The target is an acyl carrier protein from Pseudoxanthomonas.

Target sequence: MNEKDRILDRLRTMLQERFDADPNQVTEETKLSQLGVDSILMADMMIDIESDLDFTFKTLDLPKNPSVGDVVRLIQESMQPAG

Starting nanobody, numbered sequentially: DVQLVESGGGLVQAGGSLRLSCAASGFTIGIDLMYWGRQAPGKGREWVSGISWTGTVKAYASSVKGRFTISRDNAKNTLYLQMNNLKPEDTALYYCVKDVITEDEETGRIRFTRYWGQGTQVTVSS

Folding the sequences together gives this model.
Amino acid sequence: MNEKDRILDRLRTMLQERFDADPNQVTEETKLSQLGVDSILMADMMIDIESDLDFTFKTLDLPKNPSVGDVVRLIQESMQPAG
Amino acid sequence: DVQLVESGGGLVQAGGSLRLSCAASGFTIGIDLMYWGRQAPGKGREWVSGISWTGTVKAYASSVKGRFTISRDNAKNTLYLQMNNLKPEDTALYYCVKDVITEDEETGRIRFTRYWGQGTQVTVSS
Repeated sequence: MNEKDRILDRLRTMLQERFDADPNQVTEETKLSQLGVDSILMADMMIDIESDLDFTFKTLDLPKNPSVGDVVRLIQESMQPAG
Repeated sequence: DVQLVESGGGLVQAGGSLRLSCAASGFTIGIDLMYWGRQAPGKGREWVSGISWTGTVKAYASSVKGRFTISRDNAKNTLYLQMNNLKPEDTALYYCVKDVITEDEETGRIRFTRYWGQGTQVTVSS
């Protein structure tokens, strides 16, 4: 039921470990740019996400200036079983 | 038109080393990510290691951490995987992947185009 929150917590840990972001300051509304994560670093983060959560992204499409919540949604969409 | 060609695989005894290369041909606009995956016979694909465009961010699967080193040479458009202290469990078809990042001019959306190599076989005997 709280899959989104579980994924968000995993992302907070990753952002802390890789980018030194304070996990207590990271919410779904937080823009990756606010954490110093630009498109290059975001792409690098996607490598880490696939490794940490043991999956492969199904969709590789994010909005302009994506938020942490946008990444959570992309992960959720990619982890859903086909049926 | 991007093509990825892996090389450097072969037969090696346990404890040995191999260096894999992935030569990319063709040019794509944008920033790319590159990574190595592997697939043992009868098993699913496993992510092994990835590297950022600049080479400053590197990540490894726990099973290879400390033994494998990823690197890239952007002038040669080539990705490398140095594999040390090889184990029979490392036996697999190793393939490289390139994700090219683009921004849609109209919407500003960020997209990845993924290209695959055909792989190079690594066989580690006991």

All structures and binding outcomes here were computed rather than measured.

Round 1 put tryptophan in place of the binder's Ile110, which lay against target Met42 and Pro66 and made a backbone hydrogen bond with Leu62. Per the model, affinity probably did not change, and the starting design remained the template. The ring kept those contacts and reached target Asp38 and Ser39, apparently without benefit.

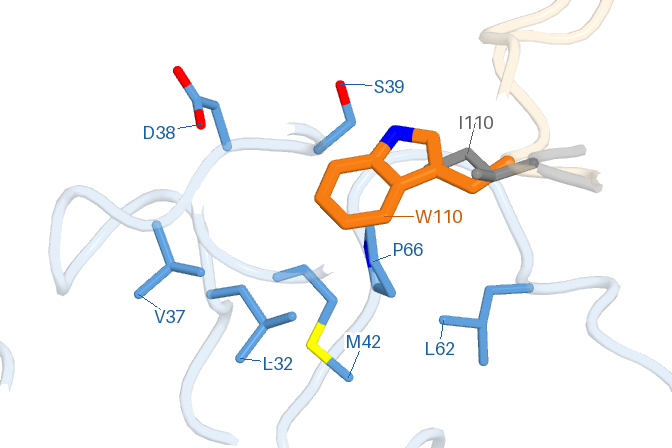
Tryptophan (orange) replacing Ile110 (gray) near target Ser39, Met42, Leu62 and Pro66 (blue). Each close-up shows one of several predicted models, with close polar atoms joined by dashes; only those that persist from model to model count as bonds in the text.

Round 2 tried valine for Leu33, asparagine for Ser52, glutamine for Gly108 and isoleucine for Arg114. On the target, Leu33 had touched Ala43 and Ile47, Ser52 had hydrogen-bonded to Asp44, Gly108 had grazed Pro63 and Lys64, and Arg114 had grazed Thr56 and Phe57. The predicted outcome, relative to the template, was a loss. No reliable pose emerged to show why.

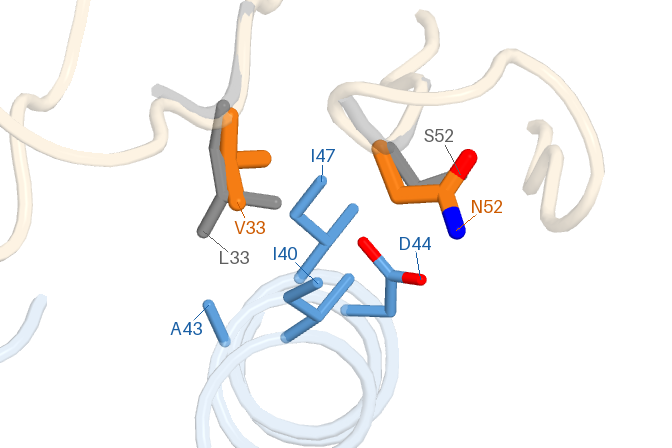
Val33 and Asn52, overlaid on the earlier pose, near target Ala43, Asp44 and Ile47.

Round 3 placed tyrosine at Gly108, beside target Pro63 and Lys64. The variant was predicted to perform worse than the template. Its placement was uncertain, though a bulky ring may have suited this part of CDR3 poorly.

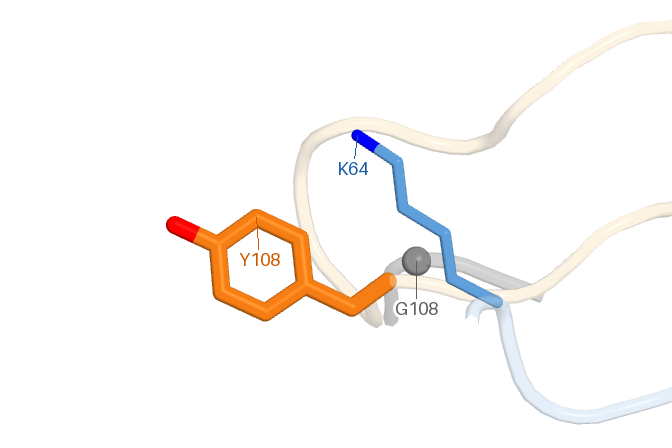
Tyrosine replacing Gly108 near target Lys64.

Round 4 put phenylalanine in place of both Ile110, which touched target Met42 and Pro66, and Arg111, which formed a salt bridge with target Asp61. The binder was then expected to bind more loosely. Without a dependable pose, neither mutation could be singled out.

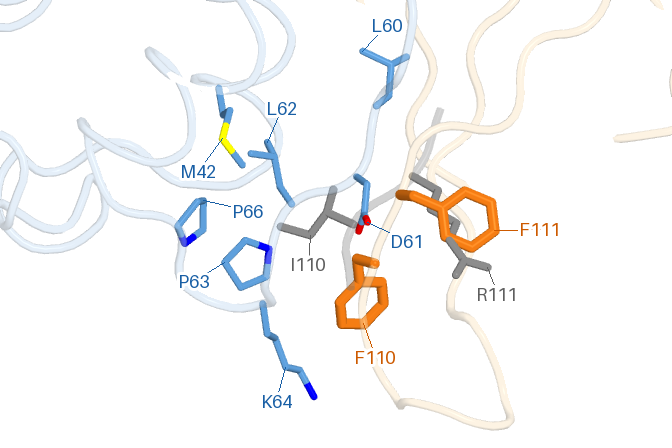
Phe110 and Phe111 near target Met42, Asp61 and Pro66.

Round 5 put serine in place of Ile29, a CDR1 residue with no lasting target contact. Predicted binding improved, and this variant became the template. Serine made no steady contact either, so any effect was presumably indirect, perhaps through the loop's shape.

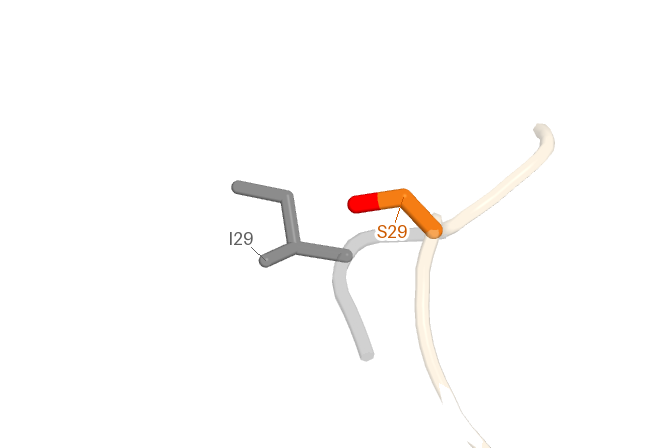
Serine replacing Ile29, with no target residue close enough to draw.

Round 6 tried asparagine for Arg109, methionine for Ile110, isoleucine for Arg111 and leucine for Arg114. The first and third had formed salt bridges with target Asp61, Ile110 had met target Met42 and Pro66, and Arg114 had hydrogen-bonded to the target's Phe57 backbone. Per the model, affinity probably fell sharply. The pose was unresolved, but removing three positive charges opposite an acidic target was a plausible cause.

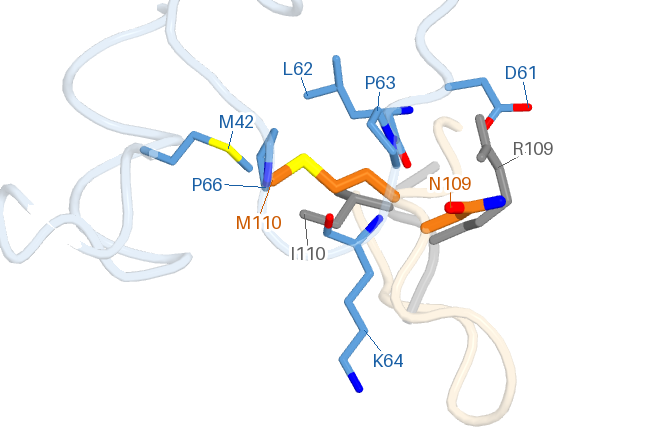
Met110 and Asn109, overlaid on the earlier pose, near target Met42, Asp61 and Pro66.

Round 7 put serine in place of Gly108, near target Lys64, and lysine in place of Arg109, a partner of target Asp61. The computed outcome was a large loss against the template, with no trustworthy pose. Lysine kept the charge, so arginine's shape and hydrogen bonding may have mattered, although the serine could also have been responsible.

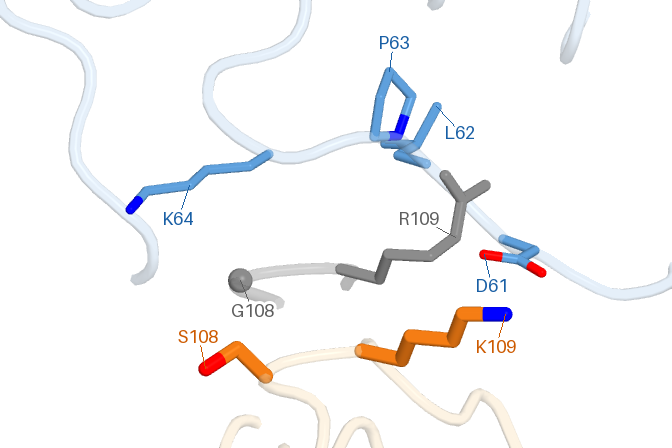
Lys109 and Ser108, overlaid on the earlier pose, near target Asp61, Pro63 and Lys64.

Round 8 tried tryptophan for Ile51, which brushed target Ile47, and tyrosine for Ile110, which rested on target Met42 and Pro66. The variant was predicted to perform far worse than the template and could not be placed reliably. Position 110 had already accepted a large ring, which cast some suspicion on Trp51.

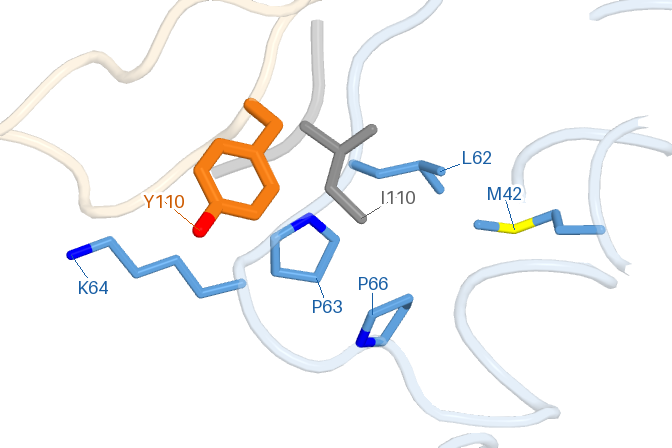
Tyrosine replacing Ile110 near target Met42, Leu62 and Pro66.

Round 9 introduced threonine for Ser52, leucine for Gly108, threonine for Arg109 and asparagine for Arg111. Ser52 had bonded to target Asp44, Gly108 had skirted target Pro63 and Lys64, and both arginines had paired with target Asp61. The binder was expected to bind much more loosely. No clear pose formed, and losing both salt bridges may have contributed.

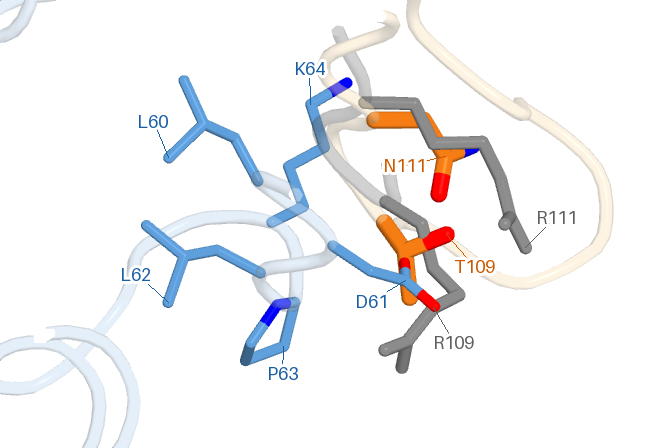
Thr109 and Asn111 near target Asp61 and Pro63.

Round 10 put tyrosine in place of Leu33, then touching target Ala43, Met46 and Ile47, and methionine in place of Asp99, which had no steady contact. Predicted binding improved, and both mutations entered the template. The pose shifted: Tyr33 hydrogen-bonded to target Asp44, Ser52 lost its bond there, and both new residues covered target Ala43 and Ile47. Binder Arg45 gained a hydrogen bond to target Thr56, while binder Tyr35 lost one to target Glu50. Methionine likely suited this nonpolar patch on an acidic helix better than aspartate, though neither mutation was tested alone.

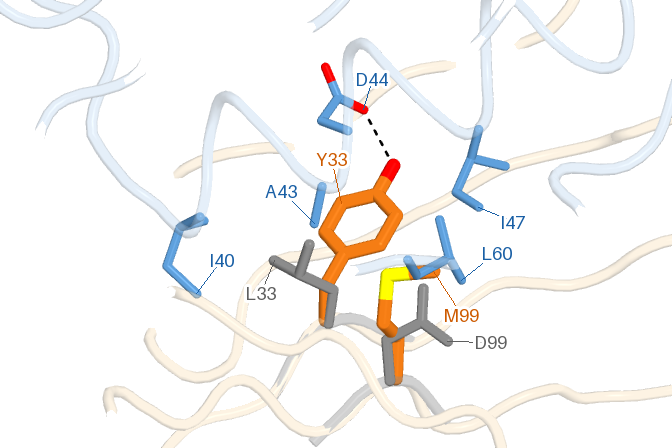
Tyr33 and Met99 near target Ala43, Asp44 and Ile47, with the old binder overlaid on the new pose.

Round 11 put glutamate in place of Gly108, still only grazing target Pro63 and Lys64. Per the model, affinity probably stayed the same, and the template stood. Glu108 made a backbone hydrogen bond with target Lys64, but binder Ile110 left target Met42 and Pro66, perhaps cancelling the benefit.

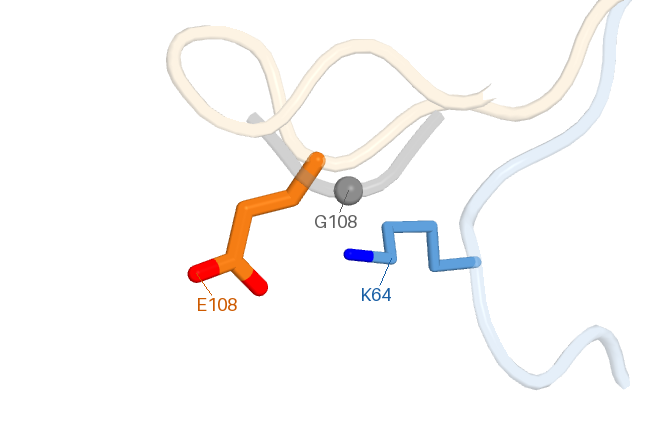
Glutamate replacing Gly108 near target Lys64.

Round 12 put tyrosine in place of Arg111, removing its salt bridge with target Asp61. The predicted outcome was a wash, and the template was kept. The ring lay against Asp61 instead, suggesting that this charge was dispensable, at least with Arg109 present.

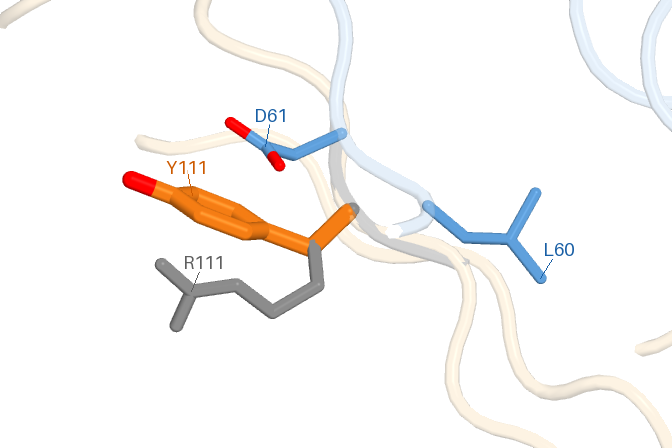
Tyrosine replacing Arg111 near target Leu60 and Asp61.

Round 13 tried tyrosine for Val57, leucine for Ile110, threonine for Arg111 and arginine for Phe112. On the target, Val57 had brushed Leu41 and Asp44, Ile110 had met Met42 and Pro66, Arg111 had paired with Asp61, and Phe112 had nestled among Met42, Ala43, Met46, Leu60 and Leu62. The variant was predicted to perform far worse than the template. Its pose was indeterminate, but a charge in Phe112's hydrophobic pocket seemed the likeliest cause.

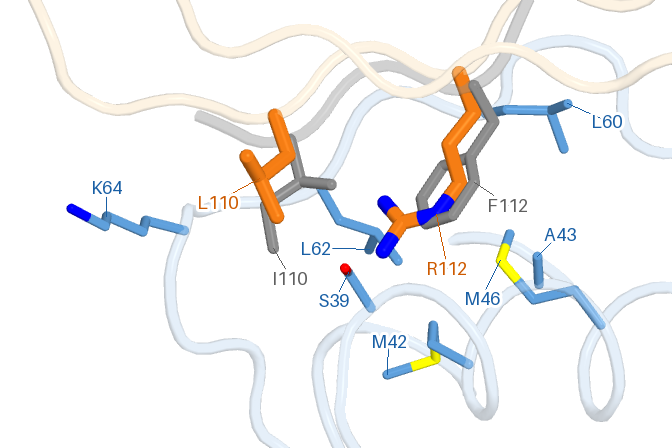
Arg112 and Leu110 near target Met42, Met46, Leu60 and Leu62.

Round 14 put phenylalanine in place of both Ile31, which touched target Ile40, and Tyr33, which contacted target Ala43, Asp44 and Ile47. The binder was expected to bind more loosely. Phe31 only grazed target Ser39, and Phe33, lacking the hydroxyl that could bond to Asp44, kept only Ala43. Either loss could have mattered.

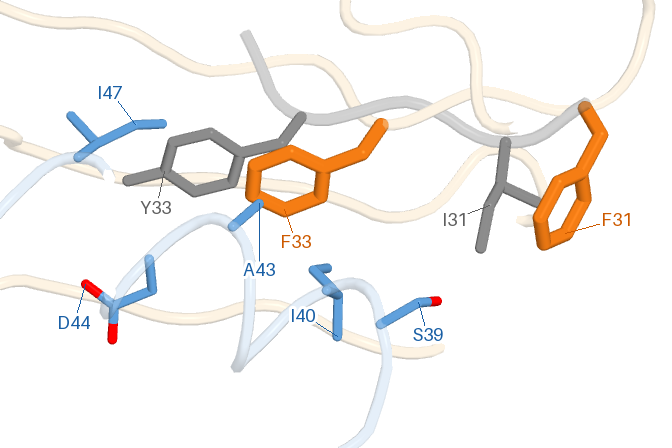
Phe33 and Phe31 near target Ser39, Ile40, Ala43 and Asp44.

Round 15 tried leucine for Ile31, proline for Tyr33, phenylalanine for Tyr35 and threonine for Ser52. Ile31 and, faintly, Ser52 had touched target Ile40, Tyr33 had bonded to target Asp44, and Tyr35 had rested on target Ile47. Predicted binding suffered badly. Phe35 kept its contact and Pro33 and Thr52 met Ile40, but Leu31 scarcely reached it, and the bonds to target Asp44 and Thr56 vanished. Losing the Tyr33 side chain probably contributed.

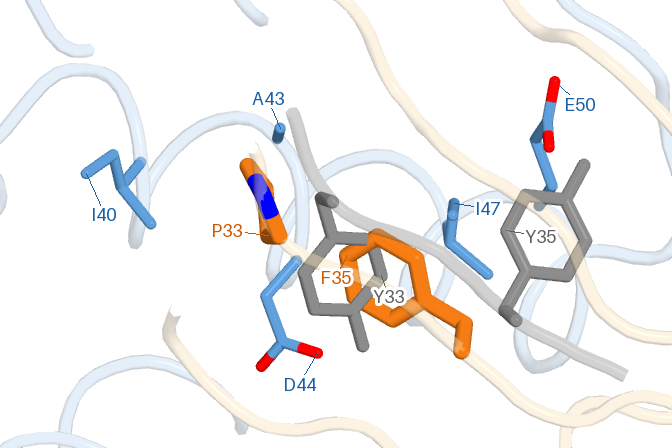
Pro33 and Phe35 near target Ile40, Asp44 and Ile47.

Round 16 put aspartate in place of Thr54 and Glu105, neither in steady contact, with glutamate for Gly108, near target Lys64, and tyrosine for Arg111, paired with target Asp61. Per the model, affinity probably rose, and all four joined the template. Asp105 formed a salt bridge with Lys64, Glu108 bonded to its backbone, and binder Ile110 moved onto it from target Met42 and Pro66. Tyr111 lay against Asp61, while Asp54 made no lasting contact. Since Glu108 and Tyr111 had each been neutral alone, the new salt bridge was an attractive but unproven explanation.

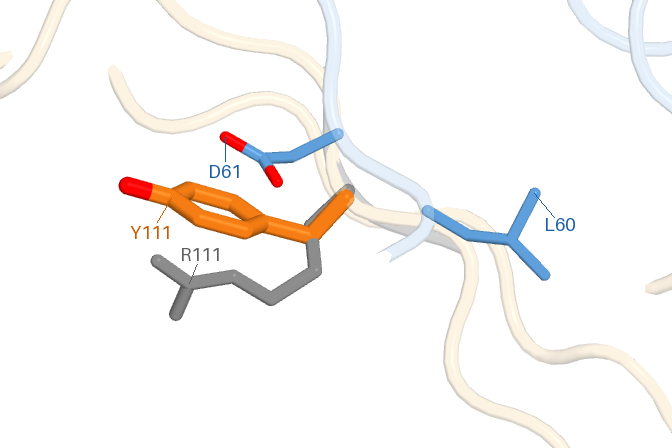
Tyrosine replacing Arg111 near target Leu60 and Asp61.

Round 17 put glutamate in place of Asp32, which lightly touched target Ile40. The computed outcome was a wash, leaving the template unchanged. Glu32 held no steady contact, while binder Tyr33 and Ser52 settled against Ile40, suggesting that position 32 contributed little directly.

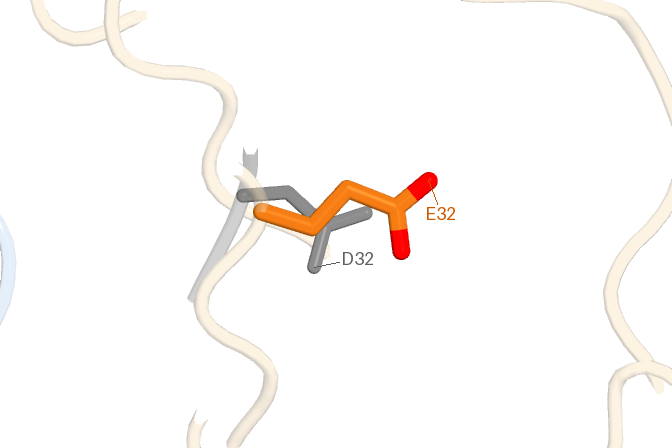
Glutamate replacing Asp32, with no target residue close enough to draw.

Round 18 put tyrosine in place of both Ile110, then against target Lys64, and Phe112, among target Met42, Ala43, Met46 and Leu60. The variant was predicted to perform worse than the template. Both backbone hydrogen bonds survived, Tyr110 reached target Ser39, and binder Glu103 paired with Lys64, but Tyr112 lost Met42. A hydroxyl may have been unwelcome in that pocket, though its effect was not isolated.

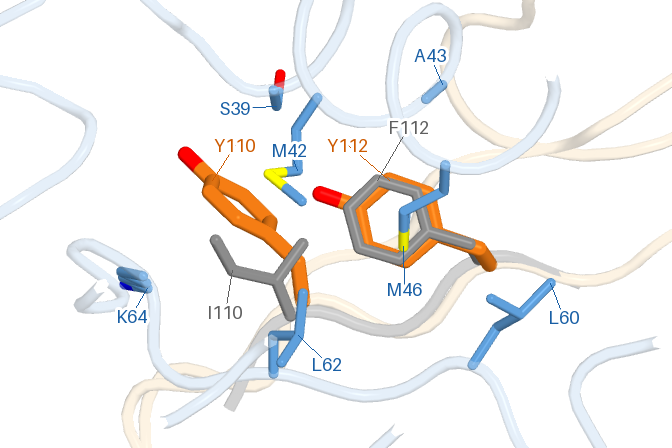
Tyr112 and Tyr110 near target Ser39, Met42, Met46, Leu60 and Lys64.

The best design came from round 16 and carried Ser29, Tyr33, Asp54, Met99, Asp105, Glu108 and Tyr111. It was predicted to bind far better than the start, with moderate confidence in its interface.

Final sequence: DVQLVESGGGLVQAGGSLRLSCAASGFTSGIDYMYWGRQAPGKGREWVSGISWDGTVKAYASSVKGRFTISRDNAKNTLYLQMNNLKPEDTALYYCVKMVITEDDETERIYFTRYWGQGTQVTVSS

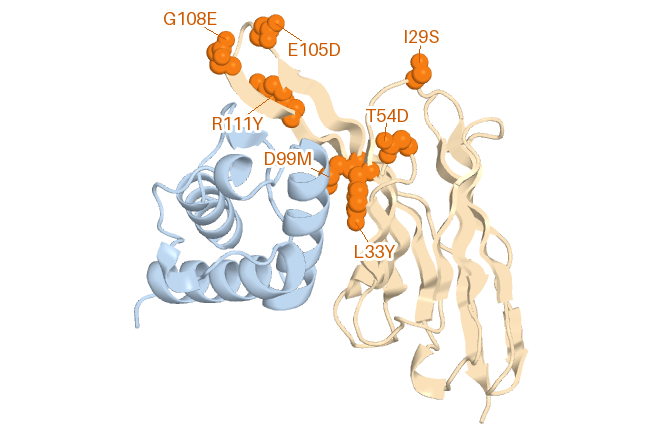
The final complex, with the target pale blue, the binder pale orange and the mutated side chains as orange spheres.

The predictions favored nonpolar cover for the target's Ile40, Ala43 and Ile47, supplied by binder Ile31, Tyr33, Tyr35 and Met99, with Tyr33 also hydrogen-bonding to target Asp44. They favored phenylalanine at binder position 112, in the pocket formed by target Met42, Met46 and Leu60, and CDR3 backbone bonds to target Leu60, Leu62 and Lys64. Around that core, the preferred design paired Arg109 with target Asp61, Asp105 with target Lys64 and Arg114 with target Glu50. Binder position 110 tolerated tryptophan, and 111 tolerated tyrosine. The predictions disfavored tyrosine at 108, along with every variant that replaced Arg109, Tyr33 or Phe112, although those three were only ever changed alongside other mutations.